Nanobody variants against a Sphingobacterium DUF4469 domain-containing protein

Target, the DUF4469 domain-containing protein from Sphingobacterium: MAKQESLVKIRGTIGDLSFSKHRERGYEVRMKGGVDRARIMSDPNFERTRENMSEFASATQMAKVIRLQLNNLSRGVADKSFRNRLVSTVYRIQKADTVSPRGQRTFRPENSGQLKGLEINGASSLRFMFGGDLPTAYDRSSGEVTLNIPEFNPREKVTLLEGATHVQFTLAAVEQALDMDDLPRPEVQHSSYIPLIGVHQAETIQVNLPPATDKVVYILVGISTYQEANGAFYPLKNNPHNALTIVDVDLP

Starting nanobody (numbered sequentially, not by an antibody scheme): QVQLQESGGGLVQPGGSLRLSCAASGFDFFDSLLSWVRQAPGEGREWVSSIMVLVGETYYADSVKGRFTIARDNVKNTLYLLMDSLKSDDTAVYYCARRPILDPSQGFSWGQGTQVTVSS

Co-folded model of the target and the binder:
Amino acid sequence: MAKQESLVKIRGTIGDLSFSKHRERGYEVRMKGGVDRARIMSDPNFERTRENMSEFASATQMAKVIRLQLNNLSRGVADKSFRNRLVSTVYRIQKADTVSPRGQRTFRPENSGQLKGLEINGASSLRFMFGGDLPTAYDRSSGEVTLNIPEFNPREKVTLLEGATHVQFTLAAVEQALDMDDLPRPEVQHSSYIPLIGVHQAETIQVNLPPATDKVVYILVGISTYQEANGAFYPLKNNPHNALTIVDVDLP
Amino acid sequence: QVQLQESGGGLVQPGGSLRLSCAASGFDFFDSLLSWVRQAPGEGREWVSSIMVLVGETYYADSVKGRFTIARDNVKNTLYLLMDSLKSDDTAVYYCARRPILDPSQGFSWGQGTQVTVSS
Repeated sequence: MAKQESLVKIRGTIGDLSFSKHRERGYEVRMKGGVDRARIMSDPNFERTRENMSEFASATQMAKVIRLQLNNLSRGVADKSFRNRLVSTVYRIQKADTVSPRGQRTFRPENSGQLKGLEINGASSLRFMFGGDLPTAYDRSSGEVTLNIPEFNPREKVTLLEGATHVQFTLAAVEQALDMDDLPRPEVQHSSYIPLIGVHQAETIQVNLPPATDKVVYILVGISTYQEANGAFYPLKNNPHNALTIVDVDLP
Repeated sequence: QVQLQESGGGLVQPGGSLRLSCAASGFDFFDSLLSWVRQAPGEGREWVSSIMVLVGETYYADSVKGRFTIARDNVKNTLYLLMDSLKSDDTAVYYCARRPILDPSQGFSWGQGTQVTVSS
């Protein structure tokens, strides 16, 4: 069995470097070619770097799983930094693994709580866009997830954007996937299109997950801006205004 | 196109200090394992130090631990090696090298190197 924890076991040649397994030093990297002139392969402390690179590669694969679960939700919202921020968070979650040996620490579902508060759009947070409370509730036994949008005056609570006439809240919930073999997709519900003029009456929206799931659940809330023209709603072109946040991570 | 340009080498007496720089462009600086690798006359390349830029984790060969510090400047996209308590054994050409972290199939890209000479 390979000693690497990553989804991809590396053997063979990549660029000028060759990957191999050594009995005493683990997986090694050496310069490609007929003559081994690189001493990088002979340093036993490079093994510690390879161990952490293996854990980091594992983090990139788990981050990809999460990103693919959220792909349709994150389109048009995610900023350029989202992938890297997610990898960094997953890597920190892996470091919390006290069960596995060094070099083999992995993402354990019980440590998922650090995903709470992750902004899909690093340039515009839910709190920036909406100054009120957006309480959510989740009943694991029934699978019911709700978002209670309060009565509010948009002039007081919503960050005003040139050209916006309406906002819409999004509630999403999803069972955590741990690999590519089983990728649950989010259950998604949207509020009405809320005009930025007047006072919006309280509104509850709901999604339903499988009852009594034994999986970690992510709950997400977002806000998106629109311009209404001739009875149709058009998203504003500017990503810095839409927000989507993991507001809760529920452990079974 | 990956570009790595080292500078800051020179002649220094034993016990002295130098700071090496590596200006980096043509790739996502945060998606990088950046490394210093040195090559003494007549020897193969020896790994010195690495940093995973995104998370800031640093790694050192035993021969330099406690004397050398790897650092980066995320605004200037620059890698540094701060070398203290230099010894004659530290005499080498020092190379900056980069490997992407998020695509494990890619290999290292290398700079041209900068000469460090430690002699009395």

All structures and binding effects described here were computed, and would need experiments to confirm them.

1. F30->G/E57->D/R99->L scored far above the starting design and became the running best. In the binder's CDR3, L99 lay against target M53 as the arginine had, plausibly giving the methionine a better, uncharged partner. In CDR2, the shorter D57 kept the hydrogen bond to target Y91 but no longer packed against it, and its salt bridge moved from target K95 to R92. Position 30 in CDR1 only grazed the target, at N84 before and F56 after. The pose shifted, adding contacts from binder V37 to target I40 and from binder L102 to target A57. The gain could not be assigned to any one change.

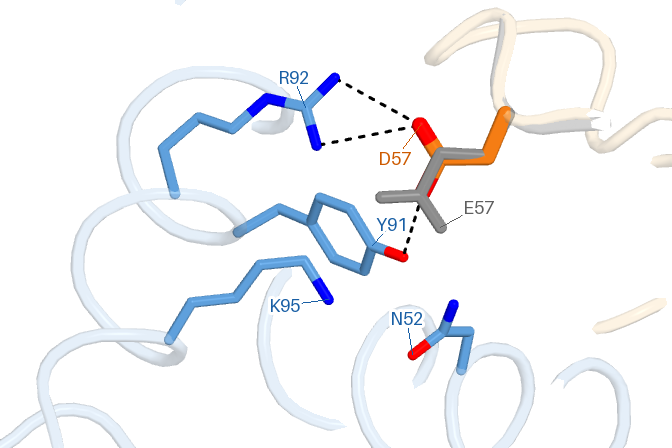
E57->D with target N52, Y91, R92 and K95, the old binder laid onto the new pose (old side chain gray, new one orange, target residues blue). In every panel, a dashed line is a polar contact in that particular model; the text counts only contacts that most of the models share.

2. L54->D made predicted binding much weaker. The CDR2 leucine had nestled against target F56, N84 and V87, whereas the aspartate made only a hydrogen bond to N84, and the binder took a different pose. A carboxylate was probably a poor match for this largely hydrophobic patch.

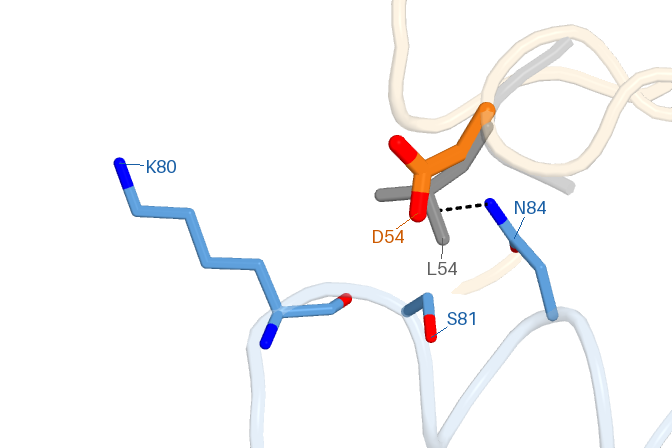
L54->D with target K80, S81 and N84, the old binder laid onto the new pose.

3. L33->T/M52->R/P104->Y was far inferior to the running best by the score. Binder L33 in CDR1 had rested on target F46 and T49, binder M52 in CDR2 on target N52 and F56, and binder P104 in CDR3 had made a backbone hydrogen bond to target R37. The variant could not be placed reliably. Making two nonpolar contact residues polar or charged may have been responsible, but the three changes were not separated.

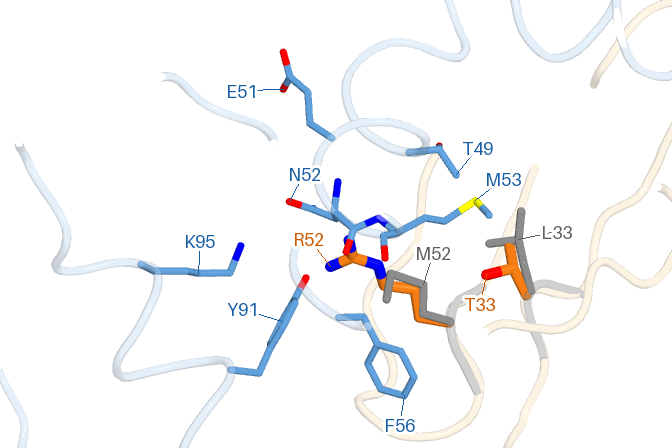
M52->R and L33->T with target residues including T49, N52, M53 and F56, the variant laid onto the earlier pose.

4. F108->W scored below the running best. The CDR3 phenylalanine had lain against target R37 and I40, while the tryptophan met target F46 instead. The pose shifted, and binder P104 lost its backbone hydrogen bond to R37. The larger ring apparently did not fit where the smaller one had.

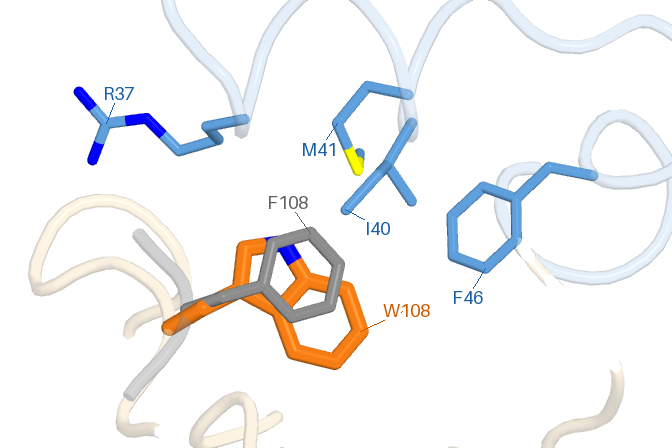
F108->W with target R37, I40, M41 and F46.

5. With I101->E, predicted binding was weaker. The CDR3 isoleucine had covered target M53 and F56, but the glutamate only brushed M53. In the shifted pose, binder L33 lost target F46, while binder R45 gained a contact with target D36. That addition seemingly did not make up for the lost hydrophobic packing.

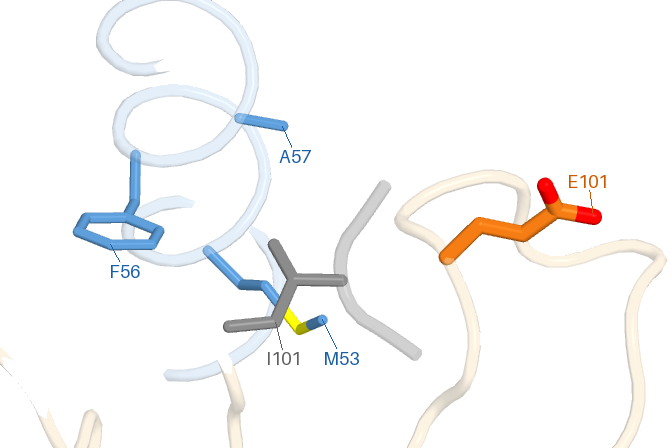
I101->E with target M53, F56 and A57.

6. L99->K scored far below the running best. The leucine had sat against target M53, and with lysine no dependable pose emerged. This suggested that the site preferred an uncharged side chain, consistent with the first variant, in which an arginine was removed here.

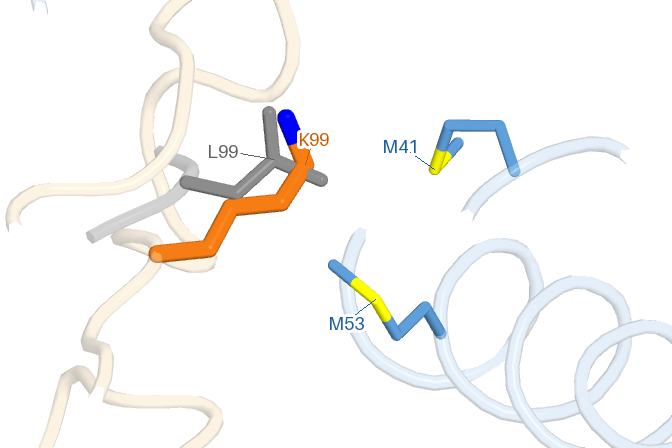
L99->K with target M41 and M53.

7. By the score, L33->H was far inferior. The leucine had contacted target F46 and T49, and the histidine variant's position on the target was uncertain. A rigid, polar ring was presumably a poor substitute for an aliphatic side chain beside F46.

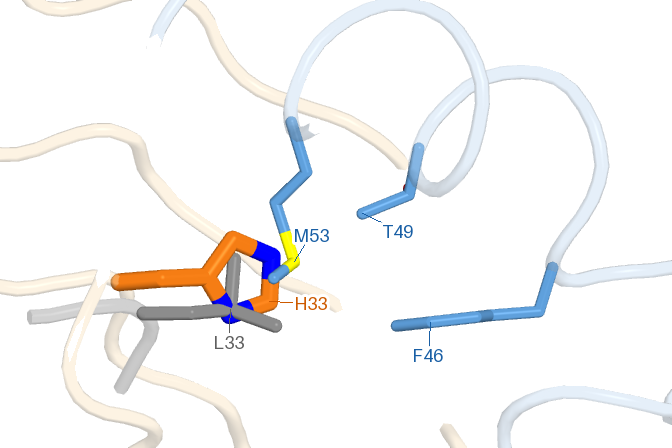
L33->H with target F46, T49 and M53.

8. L102->Q gave much weaker predicted binding. The CDR3 leucine had touched target A57 and T60. In a shifted pose, the glutamine kept T60, lost A57 and formed a hydrogen bond to target R83. The new polar contact appeared to be worth less than the leucine's nonpolar fit against the helix.

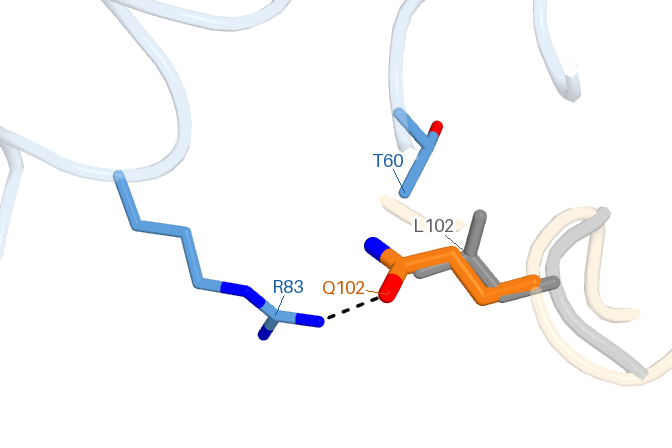
L102->Q with target T60 and R83, the old binder laid onto the new pose.

9. S50->N/M52->N/D57->A, all in CDR2, scored far below the running best. Binder S50 had made glancing contact with target F46 and T49, binder M52 had packed against target N52 and F56, and binder D57 had bonded to target Y91 and R92. No reliable complex was predicted. Losing the methionine's bulk, losing the carboxylate or crowding position 50 could each have contributed.

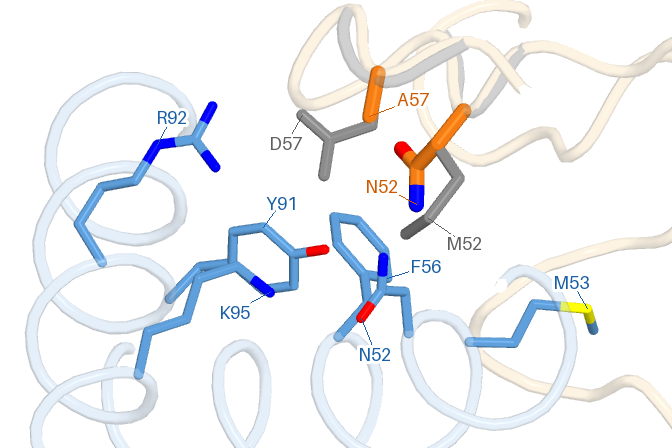
M52->N and D57->A with target residues including N52, F56, Y91 and R92, the variant laid onto the earlier pose.

10. D57->W was far inferior by the score. The aspartate had supplied a hydrogen bond to target Y91 and a salt bridge to target R92, and the variant had no trustworthy pose. The indole could not replace the charge and may have been too bulky for the site.

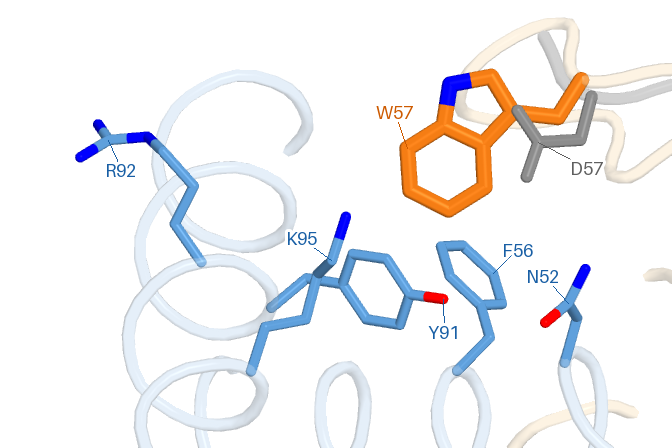
D57->W with target N52, F56, Y91, R92 and K95.

11. D57->Y left predicted binding much weaker. It removed the same carboxylate from beside target Y91 and R92, and again the binder could not be placed with confidence. A hydroxyl able to form hydrogen bonds was apparently not enough to make a large ring acceptable here.

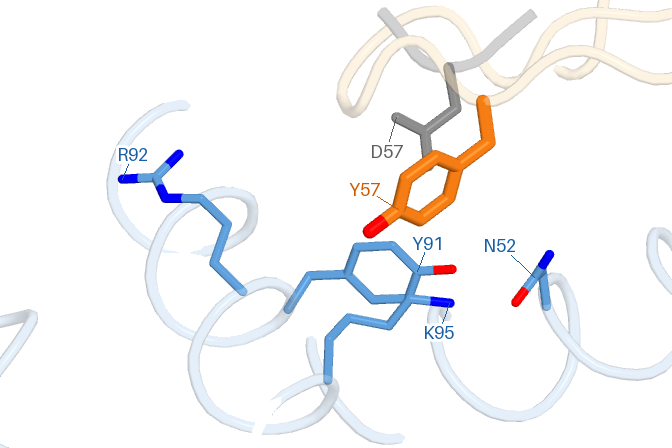
D57->Y with target N52, Y91, R92 and K95.

12. D103->R scored above the running best and was carried forward. Neither residue at this CDR3 position made a consistent contact with the target, so direct contacts did not explain the gain. The pose shifted, and an indirect effect on the loop was possible.

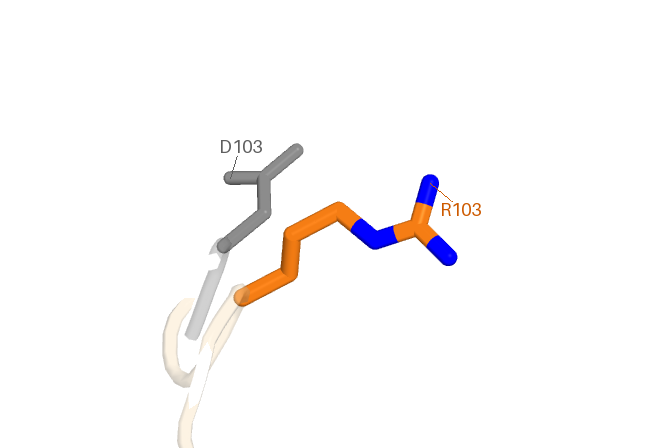
D103->R, with no target residue close enough to draw.

13. D28->T scored far below the new running best. The CDR1 aspartate had no lasting contact with the target, yet the threonine variant yielded no reliable pose. The contacts offered no explanation.

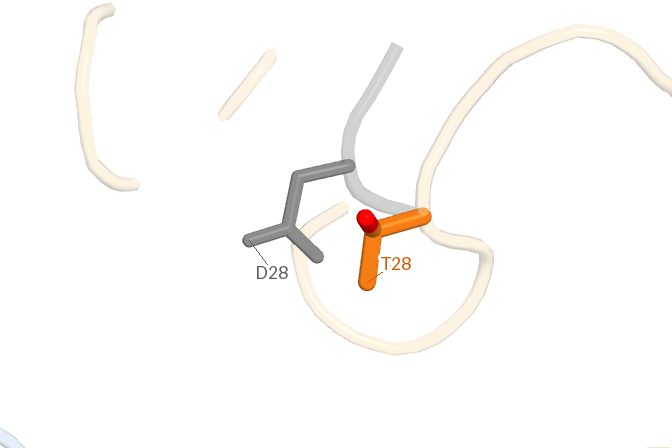
D28->T, with no target residue near enough to show.

14. D57->I scored about level with the running best, and the aspartate was retained. By this stage, D57 both packed against and hydrogen-bonded to target Y91, and its salt bridge was to target K95. The isoleucine kept only the packing, and binder M52 lost its own contact with Y91 as the pose shifted. The charge at 57 therefore seemed dispensable in this background, pointing to size or shape as the likelier problem with the aromatic residues.

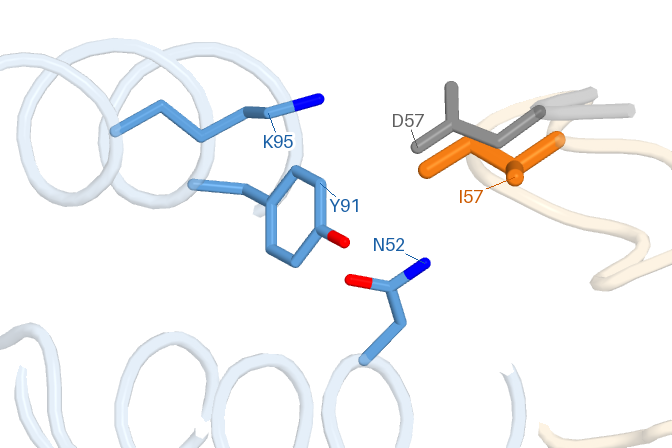
D57->I with target N52, Y91 and K95.

15. D57->Y, this time in the design carrying R103, was again far inferior by the score. The tyrosine lay against target Y91 and K95 without the aspartate's hydrogen bond or salt bridge. The pose shifted, and binder R45 gained packing and a backbone hydrogen bond with target D36, but binder M52, Y59 and L102 lost target Y91, R48 and F56, respectively. Making room for the ring probably disturbed the wider interface.

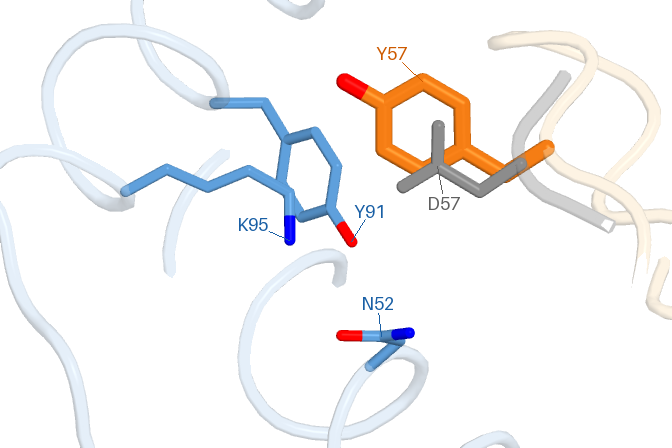
D57->Y with target N52, Y91 and K95.

16. P100->D gave stronger predicted binding and became the running best. Neither proline nor aspartate at this CDR3 position engaged the target steadily, but the pose shifted and binder D31 in CDR1 gained a salt bridge to target R83. Replacing the constrained proline may have let the loop, and with it the binder, settle differently.

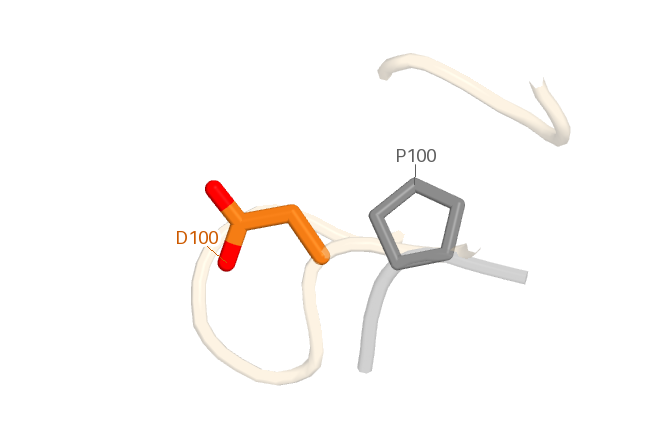
P100->D, with no target residue close enough to draw.

17. L54->I/L99->Q/I101->D scored far below the running best. Binder L54 had contacted target F56, N84 and V87, binder L99 target M53, and binder I101 both M53 and F56. The variant had no dependable pose. Polar residues at 99 and 101 were plausible causes, given variants 5 and 6, but the effect of isoleucine at 54 was not isolated.

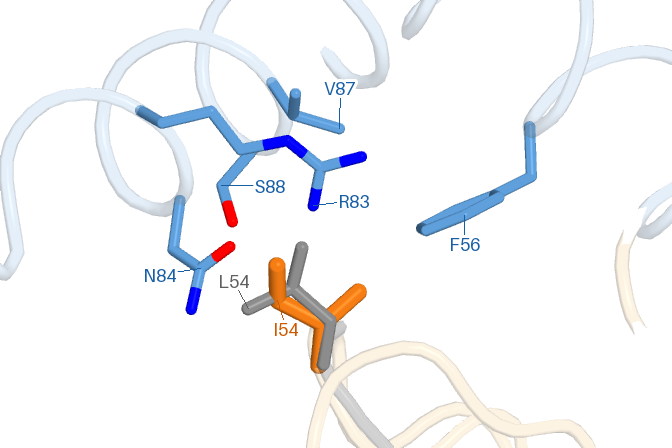
L54->I with target F56, R83, N84, V87 and S88, the variant laid onto the earlier pose.

The best design overall was variant 16, which carried F30->G/E57->D/R99->L/P100->D/D103->R. It scored far above the starting design, and its interface was predicted with confidence.

Final sequence: QVQLQESGGGLVQPGGSLRLSCAASGFDFGDSLLSWVRQAPGEGREWVSSIMVLVGDTYYADSVKGRFTIARDNVKNTLYLLMDSLKSDDTAVYYCARLDILRPSQGFSWGQGTQVTVSS

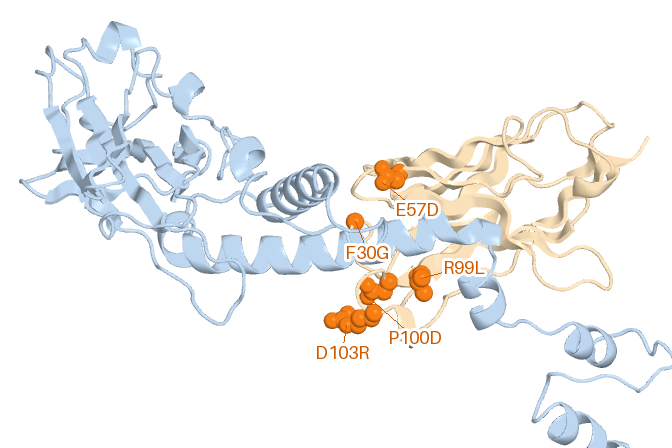
The final complex, with the target pale blue, the binder pale orange and the side chains that differ from the start as orange spheres.

Overall, the predictions favored nonpolar side chains over the target's helical surface around M53 and F56. Binder L99, I101 and L102 covered target M53, F56, A57 and T60, while binder M52, L54 and V55 linked F56 to target N84, V87, S88 and Y91. Leucine was preferred to histidine at binder 33, beside target F46, and phenylalanine to tryptophan at 108, beside target R37 and I40. Binder W47 and W110 added packing on target I40, and binder D31, Y59 and D62 made polar contacts with target R83, N52 and N45, respectively, though these five and V55 were never varied.

At binder 57, next to target Y91, the predictions favored a moderately sized side chain, aspartate or isoleucine, over a large aromatic one. They also favored D28, D100 and R103 in the binder, although none had a steady target contact. They consistently disfavored the polar or charged replacements tried at binder 33, 54, 99, 101 and 102, even when those formed a new hydrogen bond.